A nanobody against an archaeal flavin reductase-like protein

The surface covered by this nanobody consisted of a helical stretch, parts of a few strands and the surrounding loops, with a mixture of charged, polar and hydrophobic side chains. It belonged to our target, a flavin reductase-like domain-containing protein from Archaea. Every structure and every change in binding that follows came from a computational model, and none was observed in an experiment.

The target sequence was: MTDNRKEIGSYEYMEAFMSRAAHVVSMDTNGKINVMALLWKTIGELWMLPVITIAVSPYRYTFKLLTEGVQEFTINIPSSKIADTIDITGSLSGRDIDKFKETGLEIIEGKRTKVPTLKDCILTYECKIVHSCKSGSMASHHLFFGQILTAYASNEIIK

The starting nanobody, our binder, was: QVQLQESGGGLVQAGGSLRLSCAASGSTFSSLSFGWYRQAPGKQRELVAVIGLTVIYYADSVKGRFTISRDNAKNTVYLQMDSLRPEDTAVYYCNAKFPLYDDPEYWGQGTQVTVSS

Predicted structure:
Amino acid sequence: MTDNRKEIGSYEYMEAFMSRAAHVVSMDTNGKINVMALLWKTIGELWMLPVITIAVSPYRYTFKLLTEGVQEFTINIPSSKIADTIDITGSLSGRDIDKFKETGLEIIEGKRTKVPTLKDCILTYECKIVHSCKSGSMASHHLFFGQILTAYASNEIIK
Amino acid sequence: QVQLQESGGGLVQAGGSLRLSCAASGSTFSSLSFGWYRQAPGKQRELVAVIGLTVIYYADSVKGRFTISRDNAKNTVYLQMDSLRPEDTAVYYCNAKFPLYDDPEYWGQGTQVTVSS
């Protein structure tokens, strides 16, 4: 299955990216991975780079991984087949459970990142963290700015 | 802003049952996921059960004995605890969060459950 995804331009499906919840995958320095549901994200050009920005609460396990772990994340928009996994990855913490076991989500090695991507997603982005900051007064979330190194789409969305 | 208040704790003999309640006040109950956590003296807090928007999860130690449920009309989450064991003795905490935004996260003050042998 790993090669059924076609490489796409960073902005090619940005409306679908913006409108859908995603699985964000992160990794600690020992290679242990975590997955978290996320809705608050943006995509666009900053610093002459294609950038995805994600908002992550400092209380989530993912925040620890993004600040102290591998400085990468992947964004994985689920297909209809795995759409229900969003509630699981959003409602449970990787601190408490192995979310991959509970969801059956399968990983695919990244082509450009150490952090893996997920199988059965319509859109996938491999990102390198280039900056982070606080949200200011609007939320406690921190913003993580990820340069898009590569992006993929499945045949489901390409049609 | 959401406030959580647990009730229903107490002393029970092993093999008995208790029902914990977590009343939520404030807006947006139906958009929240809820969890029950417990902490025994000298131990780390551990997850017991979660009820999300569509998902229910139980820790292995309580599967088949505990049932989490929610009543959106009463803005209340329940934990039915059957076949209680002395190792279930702990302070039980209700937790709530928005699964897609996860900020803010809300906690109750806890209710004591003591299971005597």

Residues were numbered sequentially along each chain, without an antibody numbering scheme. At the start, the binder's CDR2 lay against target D87, I88 and L92, while CDR3 reached from target G90 and S91 across to L39, W40, R60 and H141. Each mutant was made from the best design so far, the template, and compared with it.

1. We began with P99Y in CDR3, where the binder's proline rested against target G90. Predicted binding was greatly reduced. The model could not place the mutant with confidence, so there were no new contacts to read. Glycine lets a partner come very close to the backbone, and a tyrosine may have been too large for that approach. The loop may also have needed proline's rigidity.

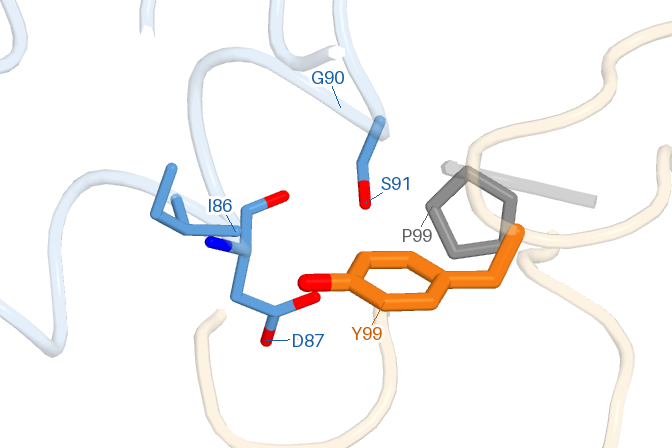
P99Y beside target I86, D87, G90 and S91, with the old side chain gray, the new one orange and target residues blue, as in all the close-ups. These views use one predicted model apiece and draw its polar contacts as dashes; the text counts only contacts that most of the models share.

2. In CDR1, binder S33 sat against target S91, and the mutation here was S33N. By the model, this mutant was far less likely to bind, and no reliable arrangement of the complex emerged. Asparagine is polar like serine but longer, which suggested that space here was tight.

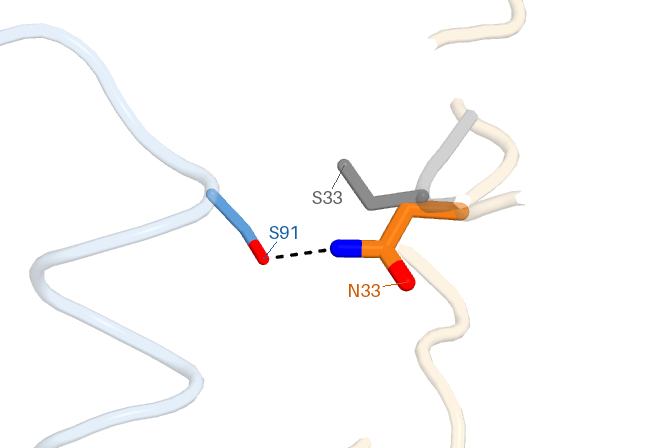
S33N shown with target S91.

3. L100W changed a CDR3 leucine that lay against target L39. The mutant was expected to be a much weaker binder. Its position on the target was uncertain, so we could only infer that the broad, rigid indole did not fit where leucine had.

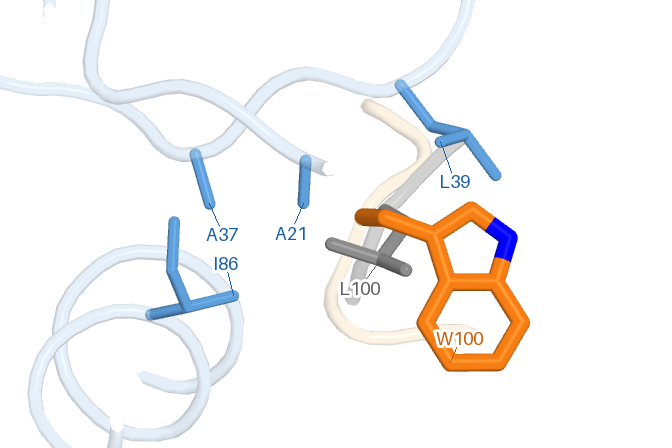
L100W among target A21, A37, L39 and I86.

4. Next came D102N in CDR3. The binder's aspartate lay against target R60, formed a salt bridge with it, and hydrogen-bonded through its own backbone to target S57. Predicted binding was improved, and this mutant became the template. The asparagine gave up the salt bridge but stayed against R60, touched target M36, and hydrogen-bonded to the backbone of target A55 and S57. Binder S33 also gained a hydrogen bond to target S91. An amide can donate hydrogen bonds as well as accept them, so it probably suited this stretch of backbone better than a carboxylate did.

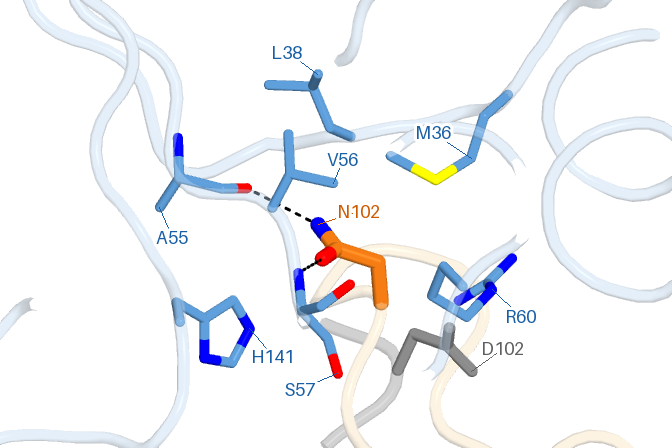
D102N with target M36, A55, S57, R60 and their neighbors.

5. With D102N in place, we came to S33D. The binder's serine now both touched target S91 and hydrogen-bonded to it. The modelled interface deteriorated sharply. Aspartate kept both interactions, but in CDR2, binder L53 lost its hold on target D87, and binder T54 lost its backbone hydrogen bond to the same residue. As with asparagine, the extra size may have been the trouble, and a negative charge near D87 could have added to it.

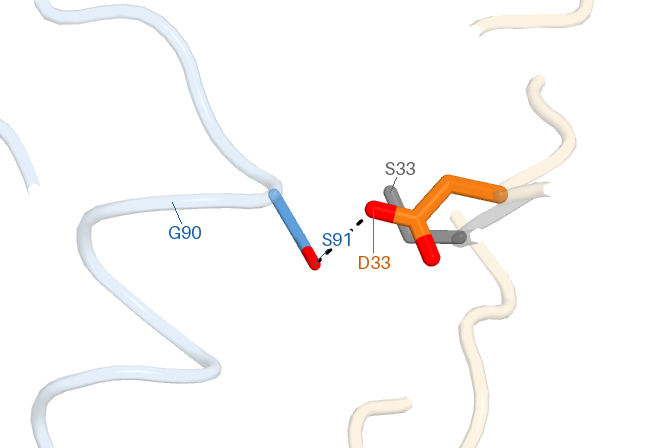
S33D next to target G90 and S91.

6. P104Y replaced a CDR3 proline that leaned on target Y59 in the template. Predicted binding was essentially unchanged, and the mutation was not kept. Tyrosine met Y59 in turn, while the hydrogen bond from binder S33 to target S91 disappeared. The site apparently had room for a ring but offered no net reward for it.

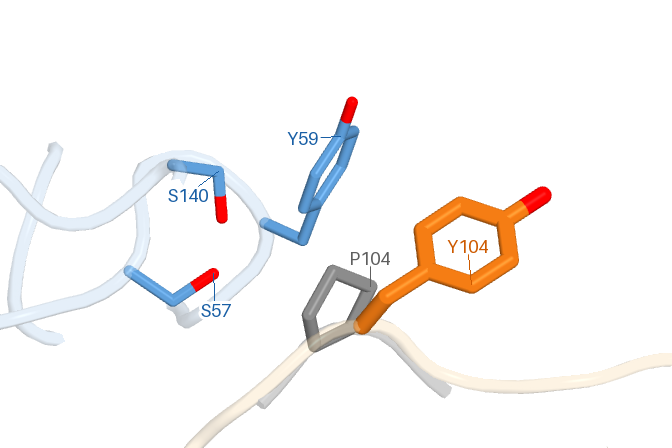
P104Y near target S57, Y59 and S140.

7. N102V altered the binder asparagine that touched target M36 and R60 and bonded to the backbone of A55 and S57. This was predicted to diminish binding severely. Valine retained only the contact with R60, and binder P104 came away from target Y59. New contacts from binder D103 to target S140 and H141 did not compensate. The likely cause was that valine's side chain cannot form hydrogen bonds.

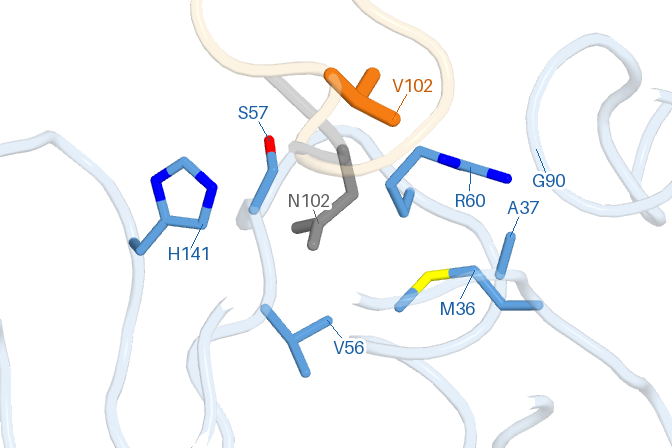
N102V with target M36, S57, R60 and surrounding residues.

8. S33Y put an aromatic ring in place of the binder serine that touched and hydrogen-bonded to target S91. The model made this mutant much less likely to bind and found no convincing way to dock it. Asparagine, aspartate and tyrosine differ in chemistry, but all are larger than serine, so crowding was the simplest shared explanation.

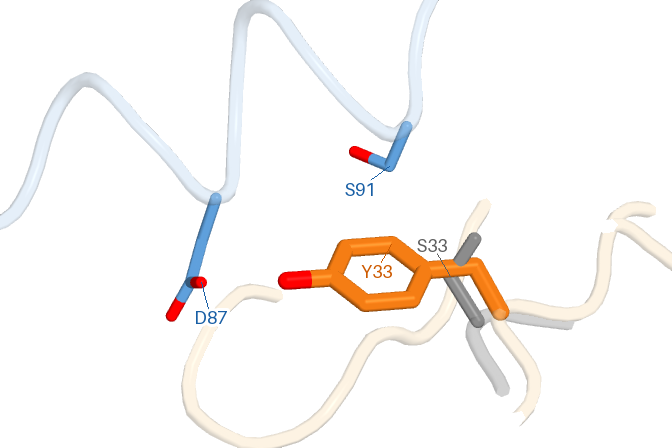
S33Y alongside target D87 and S91.

9. In the template, binder L100 was joined to target L39 by a hydrogen bond between their backbones. With L100M, predicted binding was reduced. Methionine preserved that bond and even reached target A21 and I86, so the contacts did not explain the decline. Together with the tryptophan result, it hinted that leucine's compact, branched shape mattered.

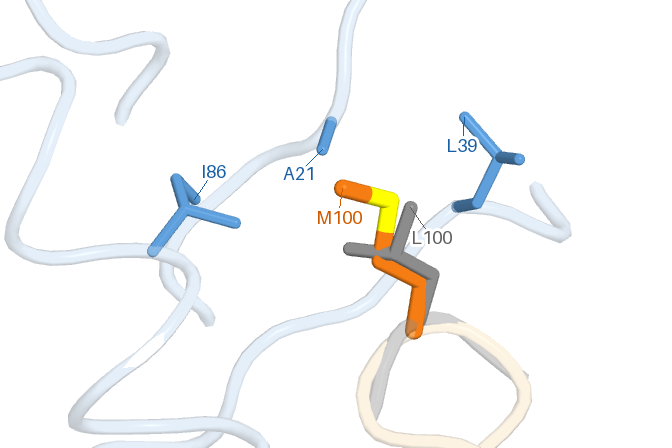
L100M among target A21, L39 and I86.

10. F34V changed a CDR1 residue that had no consistent contact with the target. The modelled interface was neither better nor worse, and the template stood. Valine made no lasting contact either. A salt bridge appeared elsewhere, between binder E105 and target R95, but brought no evident benefit.

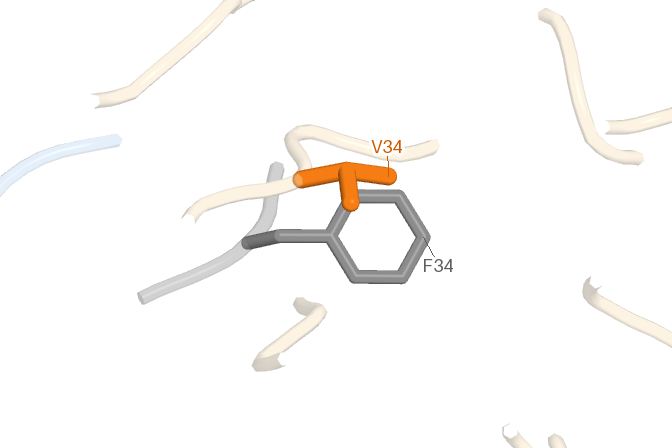
F34V, with no target residue close enough to be drawn.

11. Binder Y57, in CDR2, lay across target L92, I97 and E102, and the mutation was Y57D. A far weaker binder was expected from this change, and the model settled on no trustworthy complex. Aspartate would have taken the ring away from a largely hydrophobic patch and put a negative charge near a target glutamate. Either could have been costly.

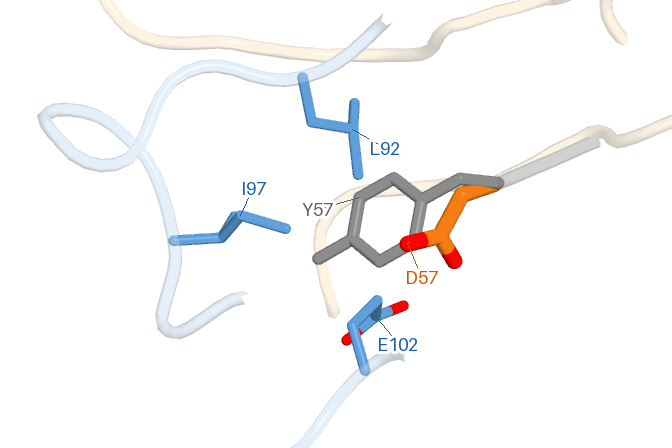
Y57D facing target L92, I97 and E102.

12. G52R added a long, positive side chain to CDR2, where the binder's glycine only grazed target D87 and S91. The mutant was less likely to bind, by the model. Arginine lay against D87 and formed a salt bridge with it, and binder I56 gained contact with target I88 and L92. However, binder L53 lost its contacts with D87, and binder T54 lost its backbone hydrogen bond there. The arginine seemed to have displaced a loop arrangement worth more than the new charge pair.

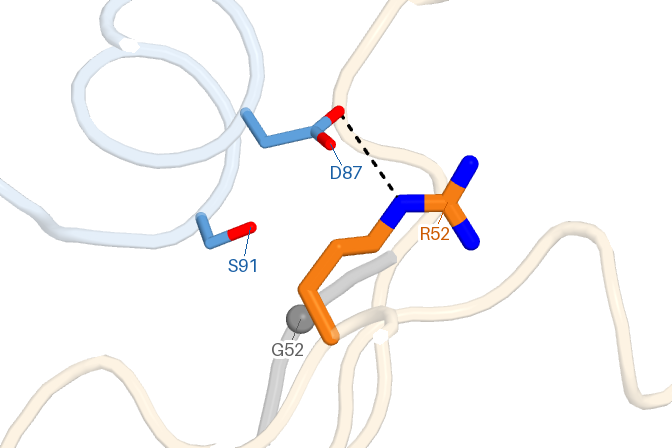
G52R beside target D87 and S91.

13. P104W returned to the binder proline resting on target Y59. Predicted binding stayed about level, so proline remained. Tryptophan touched both Y59 and target S140, but the wider contact brought no advantage, perhaps because this position lay at the rim of the interface.

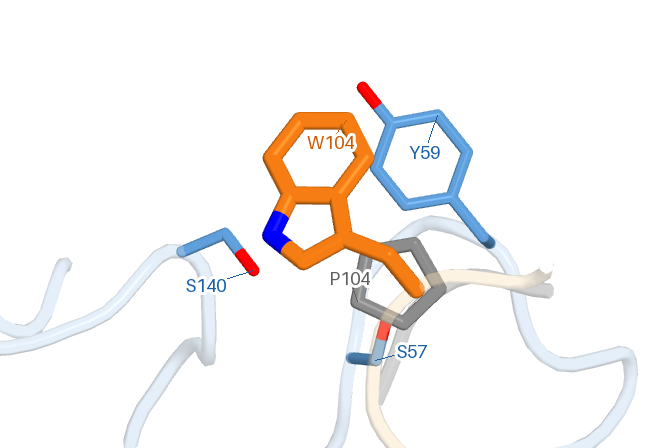
P104W near target S57, Y59 and S140.

14. In CDR2, binder T54 hydrogen-bonded to target D87 through both its backbone and its side chain. On mutation to T54D, the modelled interface deteriorated. The backbone bond survived, but the side-chain bond was lost, as was the bond between binder S33 and target S91. A hydroxyl that could donate to D87 had become a carboxylate close beside it, and repulsion probably contributed.

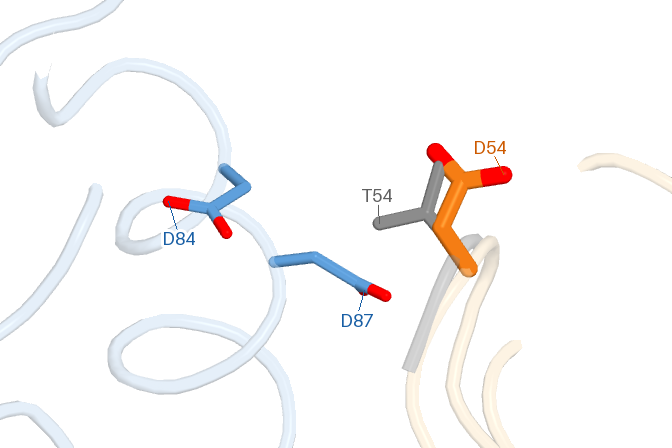
T54D with target D84 and D87.

15. P104L offered an aliphatic side chain in place of the binder proline against target Y59. The mutant was expected to bind about as well as the template and was not adopted. Leucine kept the contact with Y59, as tyrosine and tryptophan had, so this position appeared tolerant of quite different shapes.

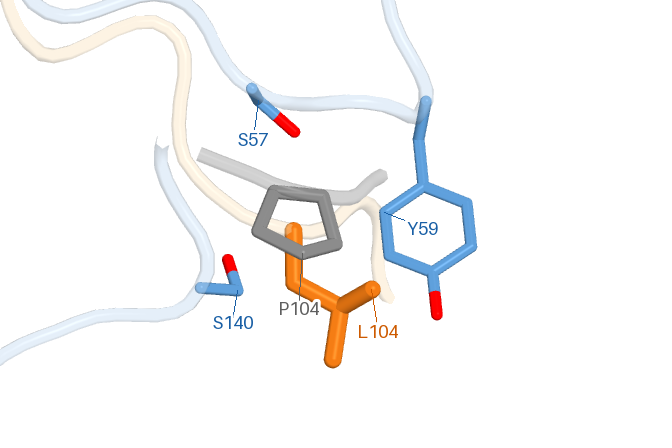
P104L near target S57, Y59 and S140.

16. N102F replaced the binder amide that sat against target M36 and R60 and bonded to the backbone of A55 and S57. It was predicted to diminish binding. Phenylalanine touched only R60, and binder P104 left target Y59, although binder D103 gained a hydrogen bond to target S140. Like valine, the ring could not supply the amide's hydrogen bonds, which probably accounted for the loss. The contacts did not reveal why valine had fared worse still.

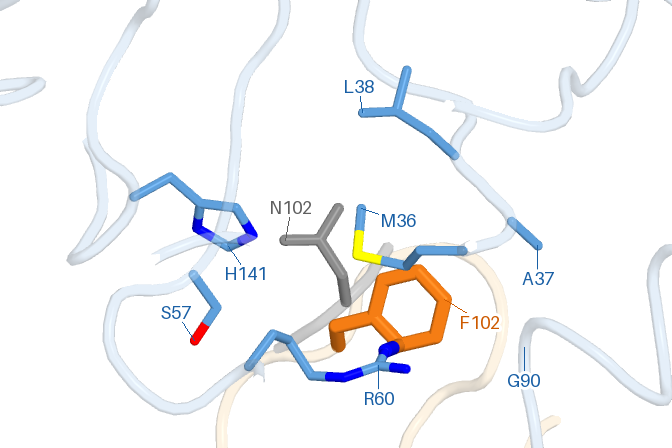
N102F with target M36, S57, R60 and surrounding residues.

17. V55F enlarged a CDR2 valine that touched target D87 and I88 and made a backbone hydrogen bond to D87. This mutant was expected to be a stronger binder, and it became the template, carrying D102N+V55F. Phenylalanine stayed against D87 and I88 and extended to target S91 and L92. Its backbone bond was lost, and binder S33 no longer pressed closely on S91. Fuller coverage of the hydrophobic I88 and L92 presumably outweighed those losses.

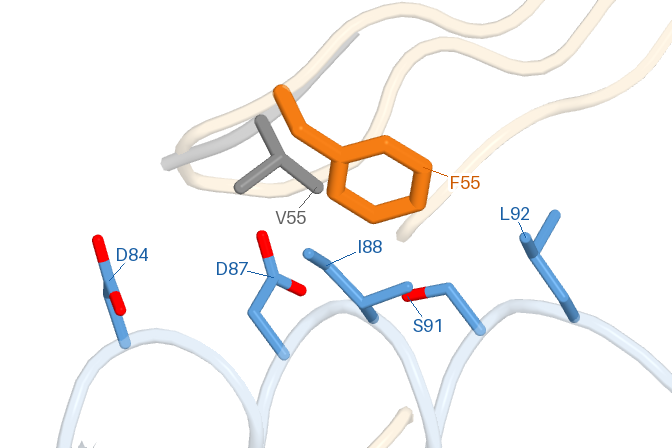
V55F against target D84, D87, I88, S91 and L92.

18. K97I changed a CDR3 lysine that touched target S91, hydrogen-bonded to its backbone, and sat near the positive charge of target R60. The mutation was predicted to boost binding and was kept. The binder's new isoleucine let go of S91 and rested against R60. Relief of charge repulsion was a likely reason, perhaps helped by nonpolar contact with the arginine's long side chain.

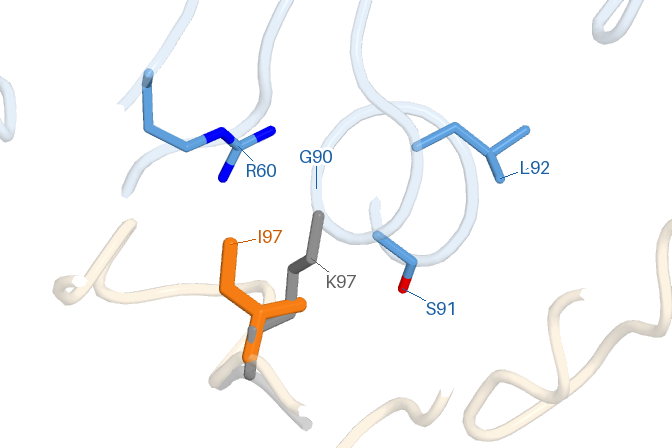
K97I among target R60, G90, S91 and L92.

The best design overall carried V55F+K97I+D102N. It was expected to be a much stronger binder than the starting nanobody, although the model was only moderately confident of its interface.

Its sequence was: QVQLQESGGGLVQAGGSLRLSCAASGSTFSSLSFGWYRQAPGKQRELVAVIGLTFIYYADSVKGRFTISRDNAKNTVYLQMDSLRPEDTAVYYCNAIFPLYNDPEYWGQGTQVTVSS

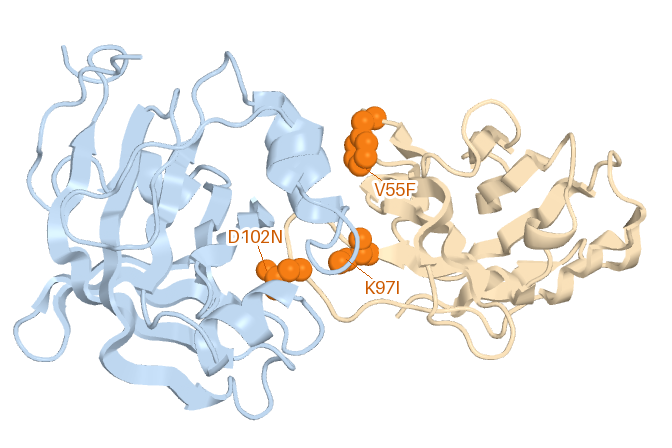
The whole final complex, with the target pale blue, the binder pale orange and the side chains that differ from the start as orange spheres.

So what did this target want from a binder? Around target R60, the predictions favored neutral side chains: isoleucine over lysine at binder position 97, and asparagine at 102, where it could hydrogen-bond to the target backbone. Aspartate, valine and phenylalanine all did less well at 102. Along the target's helical stretch and the adjoining loop, the predictions favored aromatic rings at binder positions 55 and 57, covering target I88, L92 and I97. They also favored keeping binder G52 and T54, with the CDR2 backbone hydrogen-bonded to target D87.

Binder S33, P99 and L100 were best left alone, since every replacement tried reduced predicted binding, whereas positions 34 and 104 tolerated the changes made without benefiting. The things to avoid, by the model, were extra bulk at the close contacts with target G90, S91 and L39, negative charge near target D87 or E102, and a new salt bridge gained at the cost of CDR2's backbone hydrogen bonds.